Researcher: The target is the serine-protein kinase RsbW from the PVC group: MTTWKEADSVRFRIPGESRFLFLVRTVVTALARAAQLAEDEVDKIEIAVDEACTNVLDHAYRKTHPKPPIDLEIRVSDSQFIVDVIDRGSPFDFKAYVPPRFPDHWMEGQTRGVGLYLIKQCMDEISYDALPDKANRLRLIKNLSSRKRPVEAGAPLGAR

The starting design is a 63-residue minibinder: MLEIELKPAPDKNHYYLKVGDYTFYLSEEELFSIPNDDNDSDDFTAFRKLLSKLEQFIEYVKQ

A model of the two together, with the target as the first chain:
């Protein structure tokens, strides 16, 4: 029986091209399954990470050619599954984010924060931070403790 | 900490996949066909071993 150790993380770097996102999805979903997350939660993490990486390619690196790599750091603790998506592109104004209200704006791709809204629907916590050396970090958190809550009689499936 | 990096090699449609201290030289076909490849390549065999070890590492940490 083993507790978490400081070295229990995966750092991952891929070229800035969408065709390589399959490898990110493969690693992230393998780690999420090993963390004993249910398949619907694994699917949500996959969607959120894919959208986060796509946002880096399409927005943070919009005017950068060739596009720099995307860095990810994945950590699994007793209570949380954490994915950091790190870029060196144009920062996003997270504090000015306003959730979208109109489906047509989503389809046009012009509404600020549409991808962020999707990520928020998939994850339990999201934060966005500036790092040293002009890097940006989008942190995605899925709580493992929701699977450890006491079972309540008559609770809906989503209340577990 | 495990480090994984994919980067293009000088050869057309070839890549270096770095997993910890190991570096694999893969064609694009090998990279995208990993689950079904019954290969004789030393690099591909080592890559499959490291993927298996990654899964074992995750299981160890979880315990």
């Amino acid at each position: 029986m083993t507790t978490w150790k400081e070295a229990d993380s995966v750092r991952f770097r891929i070229p800035g091209e969408s065709r390589f996102l399959f490898l990110v999805r493969t690693v992230v979903t393998a780690l999420a399954r090993a963390a004993q997350l249910a398949e619907d939660e694994v699917d949500k993490i996959e969607i959120a990470v894919d959208e986060a990486c796509t946002n880096v390619l399409d927005h943070a690196y919009r005017k950068t050619h060739p596009k720099p790599p995307i860095d990810l750091e994945i950590r699994v603790s007793d209570s949380q599954f954490i994915v950091d998506v790190i870029d060196r592109g144009s920062p996003f104004d997270f504090k000015a984010y306003v959730p979208p209200r109109f489906p047509d704006h989503w389809m046009e791709g012009q509404t600020r924060g549409v991808g962020l809204y999707l990520i928020k629907q998939c994850m339990d916590e999201i934060s966005y931070d500036a790092l040293p050396d002009k890097a940006n970090r989008l942190r995605l958190i899925k709580n493992l403790s929701s699977r450890k809550r006491p079972v309540e009689a008559g609770a809906p499936l989503g209340a577990r | 900490m495990l480090e994984i990096e994919l980067k293009p090699a000088p050869d057309k449609n070839h890549y270096y996949l770095k997993v910890g201290d190991y570096t694999f030289y893969l064609s694009e076909e090998e990279l995208f066909s990993i689950p079904n490849d019954d290969n004789d390549s030393d690099d591909f065999t080592a890559f499959r071993k490291l993927l298996s070890k990654l899964e074992q590492f995750i299981e160890y940490v979880k315990q």

What is the site like?

Modeller: It is largely hydrophobic. The target's helices supply R19, F20, F22, L23, T26, V27, A30, L31, A34 and A35. Beside them lie strand residues V10 to I14, I74 and V76, with loops at A7 to S9, P15, S77 and D78. All structures and binding effects here are model predictions, not experimental findings.

Researcher: The first trial is M1→G. Does binding go up, go down or stay flat?

Modeller: Up, by a large predicted margin. The starting design has no reliable placement on the target, whereas this one settles, with a backbone hydrogen bond from G1, in the binder's terminal loop, to the target's A7. That bond needs no side chain, so losing methionine's bulk may let the chain end lie closer. This becomes the working design.

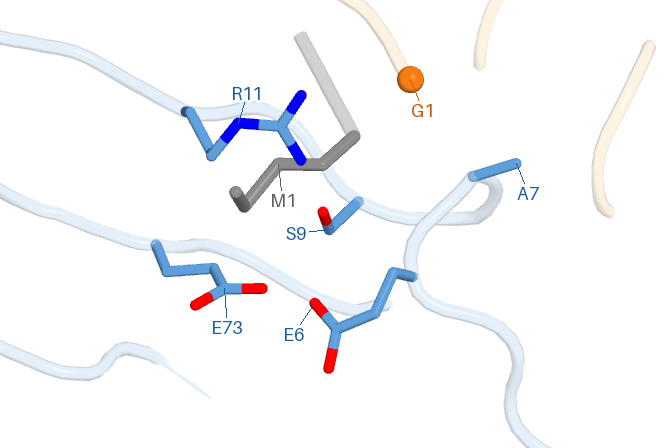
M1→G near target residues A7, S9 and R11, with the old side chain gray, the new one orange and the target's residues blue. Only one of the repeated predictions is pictured each time, with dashes for its possible hydrogen bonds; the discussion ignores those that don't recur across predictions.

Researcher: Should I expect I34→M to boost binding?

Modeller: Yes, a boost is predicted. In a binder loop, I34 rests against the target's F22, while the more flexible methionine only grazes the target's L23. Elsewhere, the binder's Y60 gains contact with the target's W4, and its Q63 a backbone hydrogen bond to K5. The benefit may therefore be indirect. The working design takes M34.

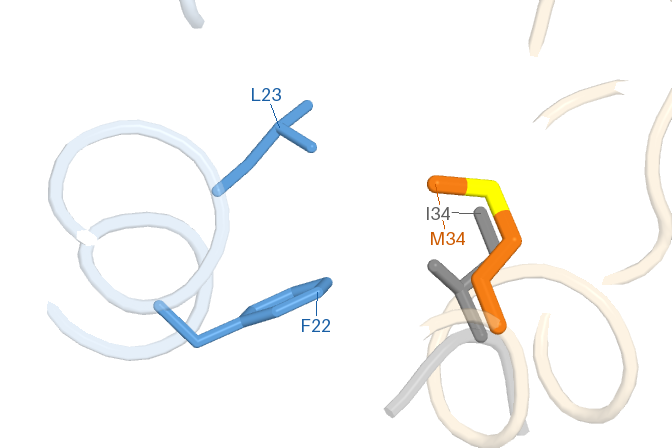
I34→M with target residues F22 and L23.

Researcher: How does K62→L affect recognition of the target?

Modeller: Predicted recognition suffers badly. K62, in the binder's second helix, only brushes the target's K5, A34 and Q36. Leucine finds the target's W4, but the pose shifts: the binder's L50 and L54 lose the target's V27, and its P35 loses F22. One new hydrophobic contact seems to come at the cost of more central ones, so K62 stays for now.

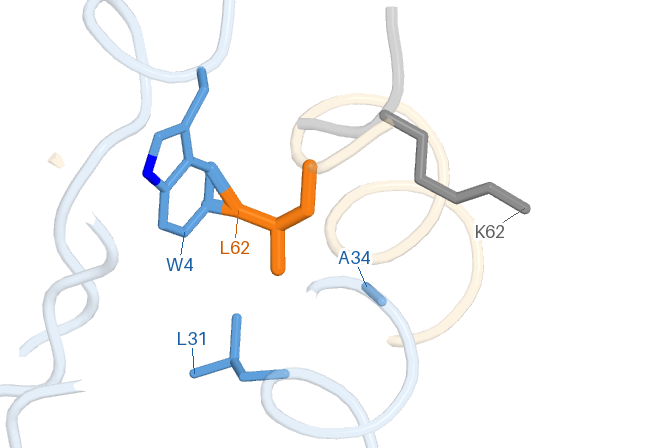
K62→L near target residues W4, L31 and A34, with the old binder laid onto the new pose.

Researcher: Is P35→E favourable or unfavourable?

Modeller: Neither; it looks neutral in the predictions. Proline and glutamate both touch the target's F22 from this binder loop, glutamate presumably through the nonpolar part of its side chain. The binder's F47 loses the target's T26 and its Q63 loses the bond to K5, at no evident cost. The working design is unchanged.

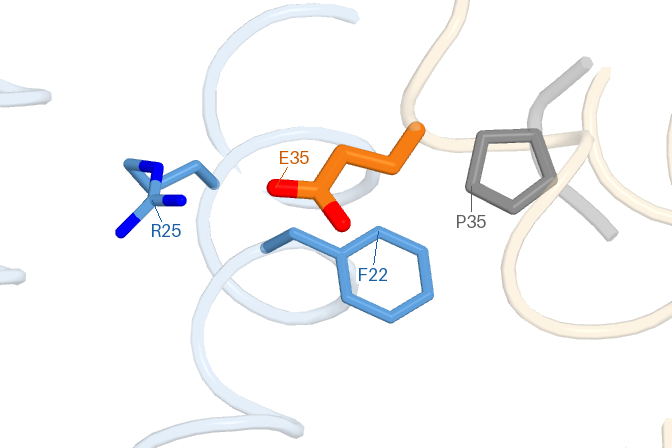
P35→E with target residues F22 and R25.

Researcher: Up, down or flat for L17→A?

Modeller: Sharply down, by prediction. L17, on the binder's second strand, has just a light touch on the target's L23, and alanine has no stable contact. Yet the pose moves, the binder's L31 comes off the target's F20 and F22, and its P35 also leaves F22. I infer that leucine supports the binder's own core, positioning the residues that make contact. L17 stays.

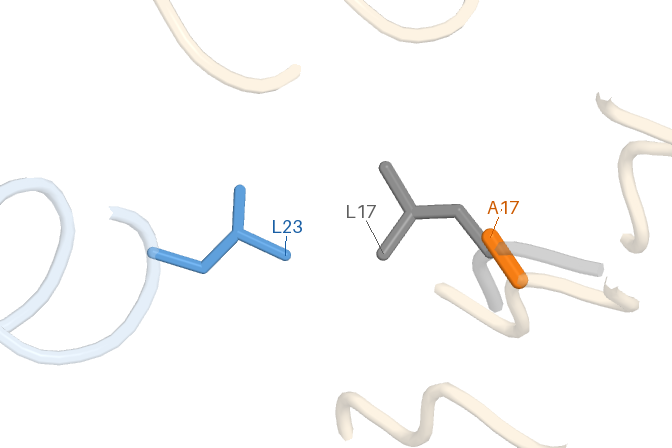
L17→A with target residue L23.

Researcher: Would you expect F57→I to help?

Modeller: No, expect a steep decline in modelled binding. From the binder's second helix, F57 covers the target's D8, S9 and V10, and isoleucine holds none of them. As the pose shifts, the binder's L50 and L54 lose the target's V27, and its I58 loses A34. Hydrophobicity alone appears insufficient without the ring's reach and breadth. F57 is retained.

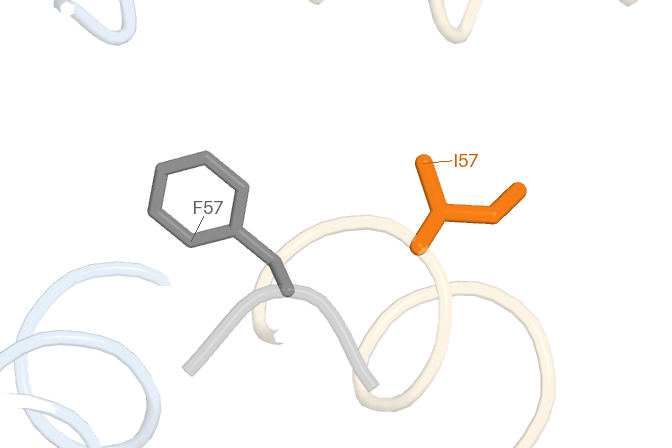
F57→I, with the old binder laid onto the new pose and no target residue close enough to draw.

Researcher: Help me understand what I58→V + Y60→E + K62→L does to recognition.

Modeller: Predicted recognition improves. All three lie in the binder's second helix. V58 keeps isoleucine's contacts with the target's L31, A34 and A35 but gives up V76, which L62 now meets along with A35 and S77. E60 drops tyrosine's contact with the target's W4. The binder's F47 also loses the target's T26, and its Q63 the bond to K5.

Researcher: Why does L62 behave differently here?

Modeller: Perhaps the smaller valine leaves it room by the target's V76, or losing Y60 frees the helix end from the target's W4. No single replacement can be credited, and all three enter the working design.

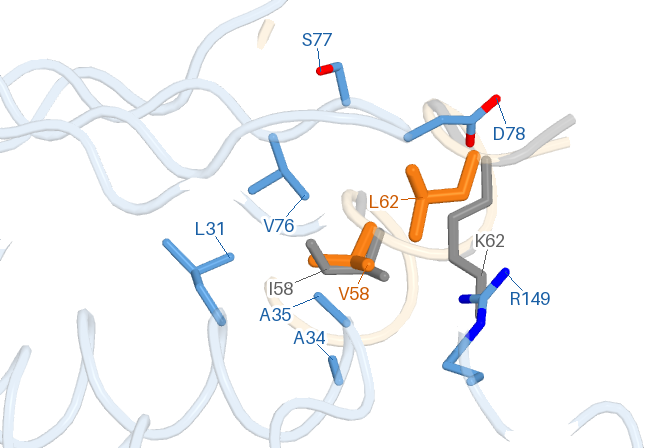
I58→V + K62→L with target residues L31, A34, A35, V76 and S77.

Researcher: Is I4→E favourable or unfavourable for binding?

Modeller: Strongly unfavourable, the model predicts. I4, on the binder's first strand, makes backbone hydrogen bonds with the target's R11 and R13 while its side chain nestles against F12 and V27. Glutamate keeps none of this, and the binder adopts a different pose. Burying a charge there is probably costly enough to undo the strand pairing. I4 remains.

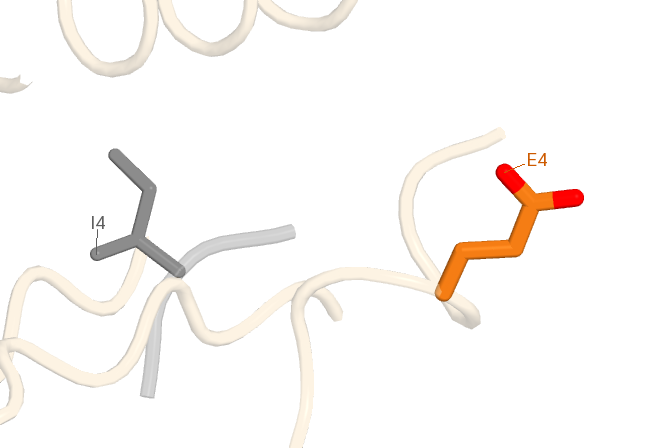
I4→E, with the old binder laid onto the new pose and no target residue near enough to show.

Researcher: Which way does Y15→L move binding?

Modeller: The prediction is flat. Y15, on the binder's second strand, hydrogen-bonds to the target's R19 and leans on F20. Leucine loses the bond but keeps F20, and the binder's P8 gains contact with the target's P15. The hydrogen bond seems dispensable, or else is compensated. The working design keeps Y15.

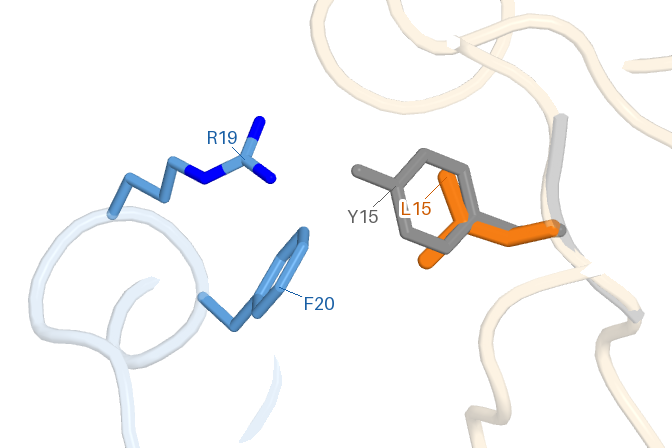
Y15→L with target residues R19 and F20.

Researcher: Should I expect a boost from P8→L + E28→D + S33→A?

Modeller: No, a large decline is predicted. On the binder's first strand, leucine loses proline's faint contact with the target's P15. In its first helix, D28 retains glutamate's salt bridge to the target's R19, and loop position 33 has no lasting contact either way. These contacts don't explain the drop, and the replacements can't be separated. None is kept.

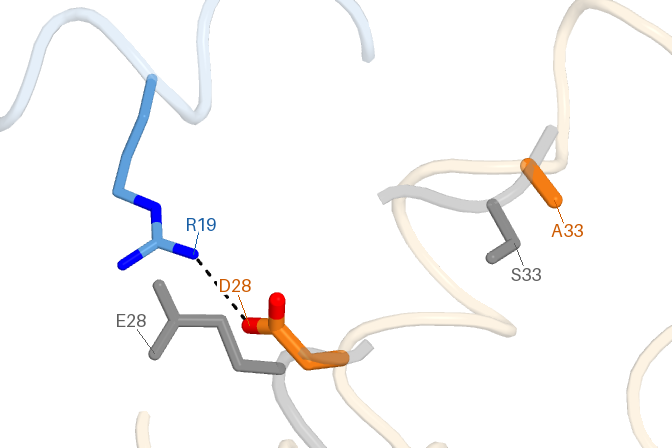
E28→D + S33→A with target residue R19.

Researcher: What happens to recognition with E59→K?

Modeller: It looks essentially the same in the model. Neither side chain at this position in the binder's second helix engages the target, which probably explains why reversing the charge matters so little. E59 stays.

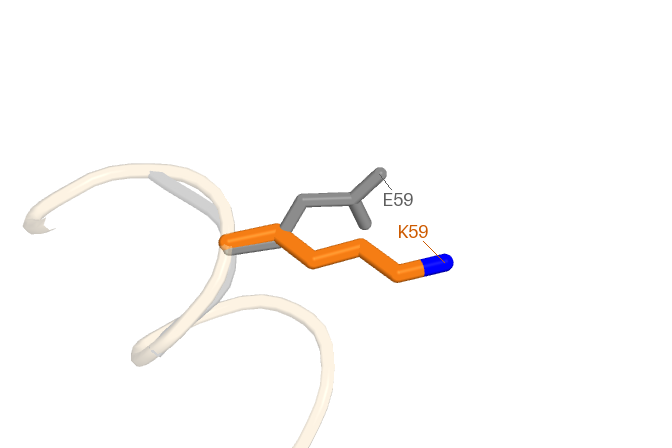
E59→K, with no target residue close enough to draw.

Researcher: Favourable or unfavourable: L50→F?

Modeller: Predicted to be very unfavourable. Both side chains reach the target's V27 from the binder's second helix. Further along it, however, F57 loses the target's D8 and S9, and V58 loses A35. The larger ring may act as a wedge, disturbing the rest of the helix. The working design keeps L50.

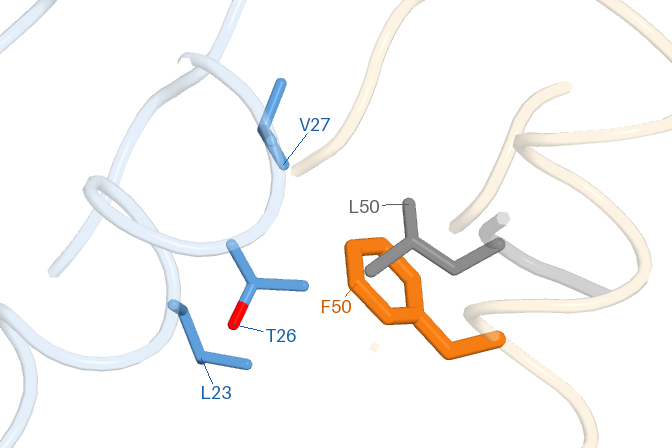
L50→F with target residues L23, T26 and V27.

Researcher: Does E28→D + P35→E + F44→V send binding up, down or nowhere?

Modeller: Far down, in the predictions. The binder's D28 still pairs with the target's R19. E35 touches the target's F22, which proline no longer does in the working design, and binder loop position 44 has no persistent contact before or after. Meanwhile the binder's E3 loses its packing against the target's R11, and its L50 and L54 lose V27. E28→D appears in both this and the earlier declining triple, but is never isolated; F44→V could also weaken the binder's fold. The set is dropped.

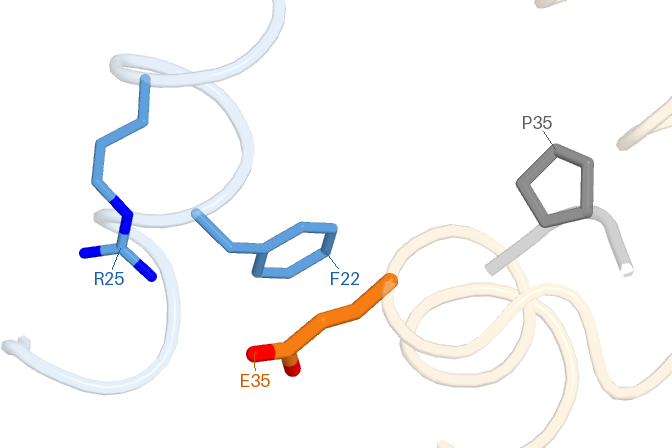
P35→E near target residues F22 and R25, with the old binder laid onto the new pose.

Researcher: Should P35→E alone boost the current working design?

Modeller: No, expect no change in computed binding. Glutamate again reaches the target's F22, with no apparent benefit. That points to E28→D, F44→V or the combination as the source of the preceding decline. P35 stays.

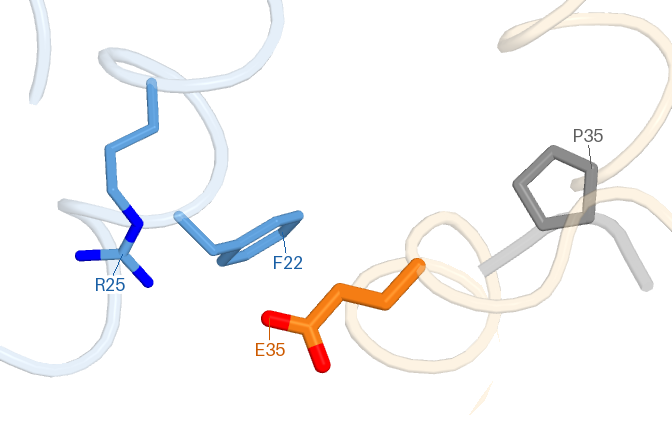
P35→E beside target residues F22 and R25, with the old binder overlaid on the new pose.

Researcher: I wonder how F47→M affects recognition.

Modeller: Predicted recognition is about the same. F47, in the binder's second helix, now has no consistent target contact, while methionine reaches the target's T26. That contact has come and gone without tracking the outcome, so it seems peripheral. F47 is retained.

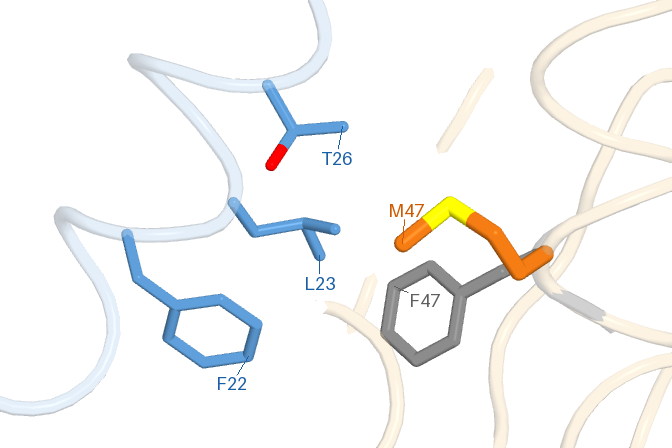
F47→M with target residues F22, L23 and T26.

Researcher: State whether I4→Y is favourable or unfavourable.

Modeller: Heavily unfavourable, by prediction. Isoleucine's backbone bonds to the target's R11 and R13 and its fit against F12 and V27 give way to a binder the model cannot place reliably. Tyrosine is probably too bulky. Together with the glutamate result, this suggests the position needs a compact, nonpolar side chain. I4 stays.

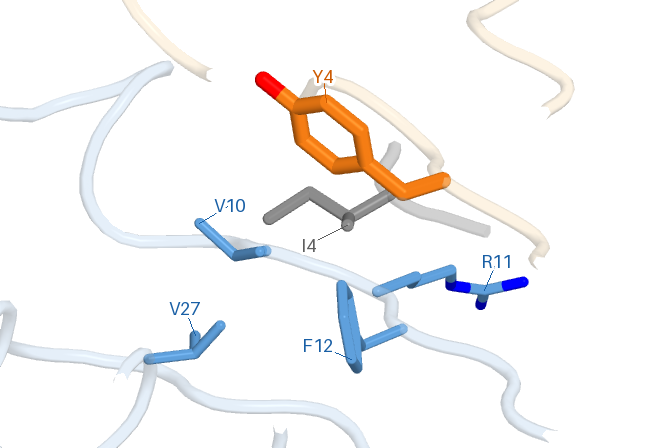
I4→Y with target residues V10, R11, F12 and V27.

Researcher: Which design is best overall?

Modeller: The one carrying M1→G + I34→M + I58→V + Y60→E + K62→L, which has a confidently modelled interface and far better predicted binding than the start: GLEIELKPAPDKNHYYLKVGDYTFYLSEEELFSMPNDDNDSDDFTAFRKLLSKLEQFVEEVLQ

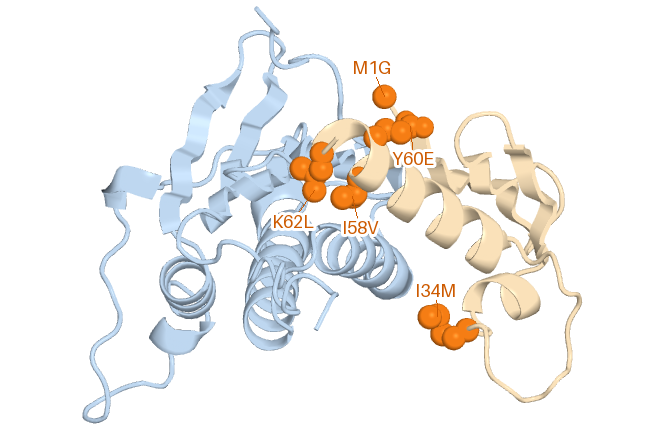
The whole final complex, with the target pale blue, the binder pale orange and side chains that differ from the start as orange spheres.

Researcher: What does this target want from a binder?

Modeller: The predictions favour a paired strand alongside a closely fitted hydrophobic helix. The binder's L2, I4 and L6 make backbone hydrogen bonds along the target's S9, R11 and R13, with glycine preferred to methionine at binder position 1 and E3 forming a salt bridge to the target's R11. Binder position 4 suits a compact hydrophobic side chain against the target's F12 and V27.

On the binder's second helix, the favoured arrangement has L50 and L54 over the target's V27, aromatic F57 across D8 to V10, and aliphatic V58, V61 and L62 around the patch formed by L31, A34, A35 and V76. The binder's own L31 and F32 cover the target's F20 and F22, apparently supported by L17, while its E28 pairs with the target's R19. Binder positions 15, 35, 47 and 59 tolerate the replacements tried singly.

The predictions argue against charge or a large ring at binder position 4, extra bulk at 50, smaller side chains at 17 or 57, and leucine at 62 without the accompanying changes at 58 and 60.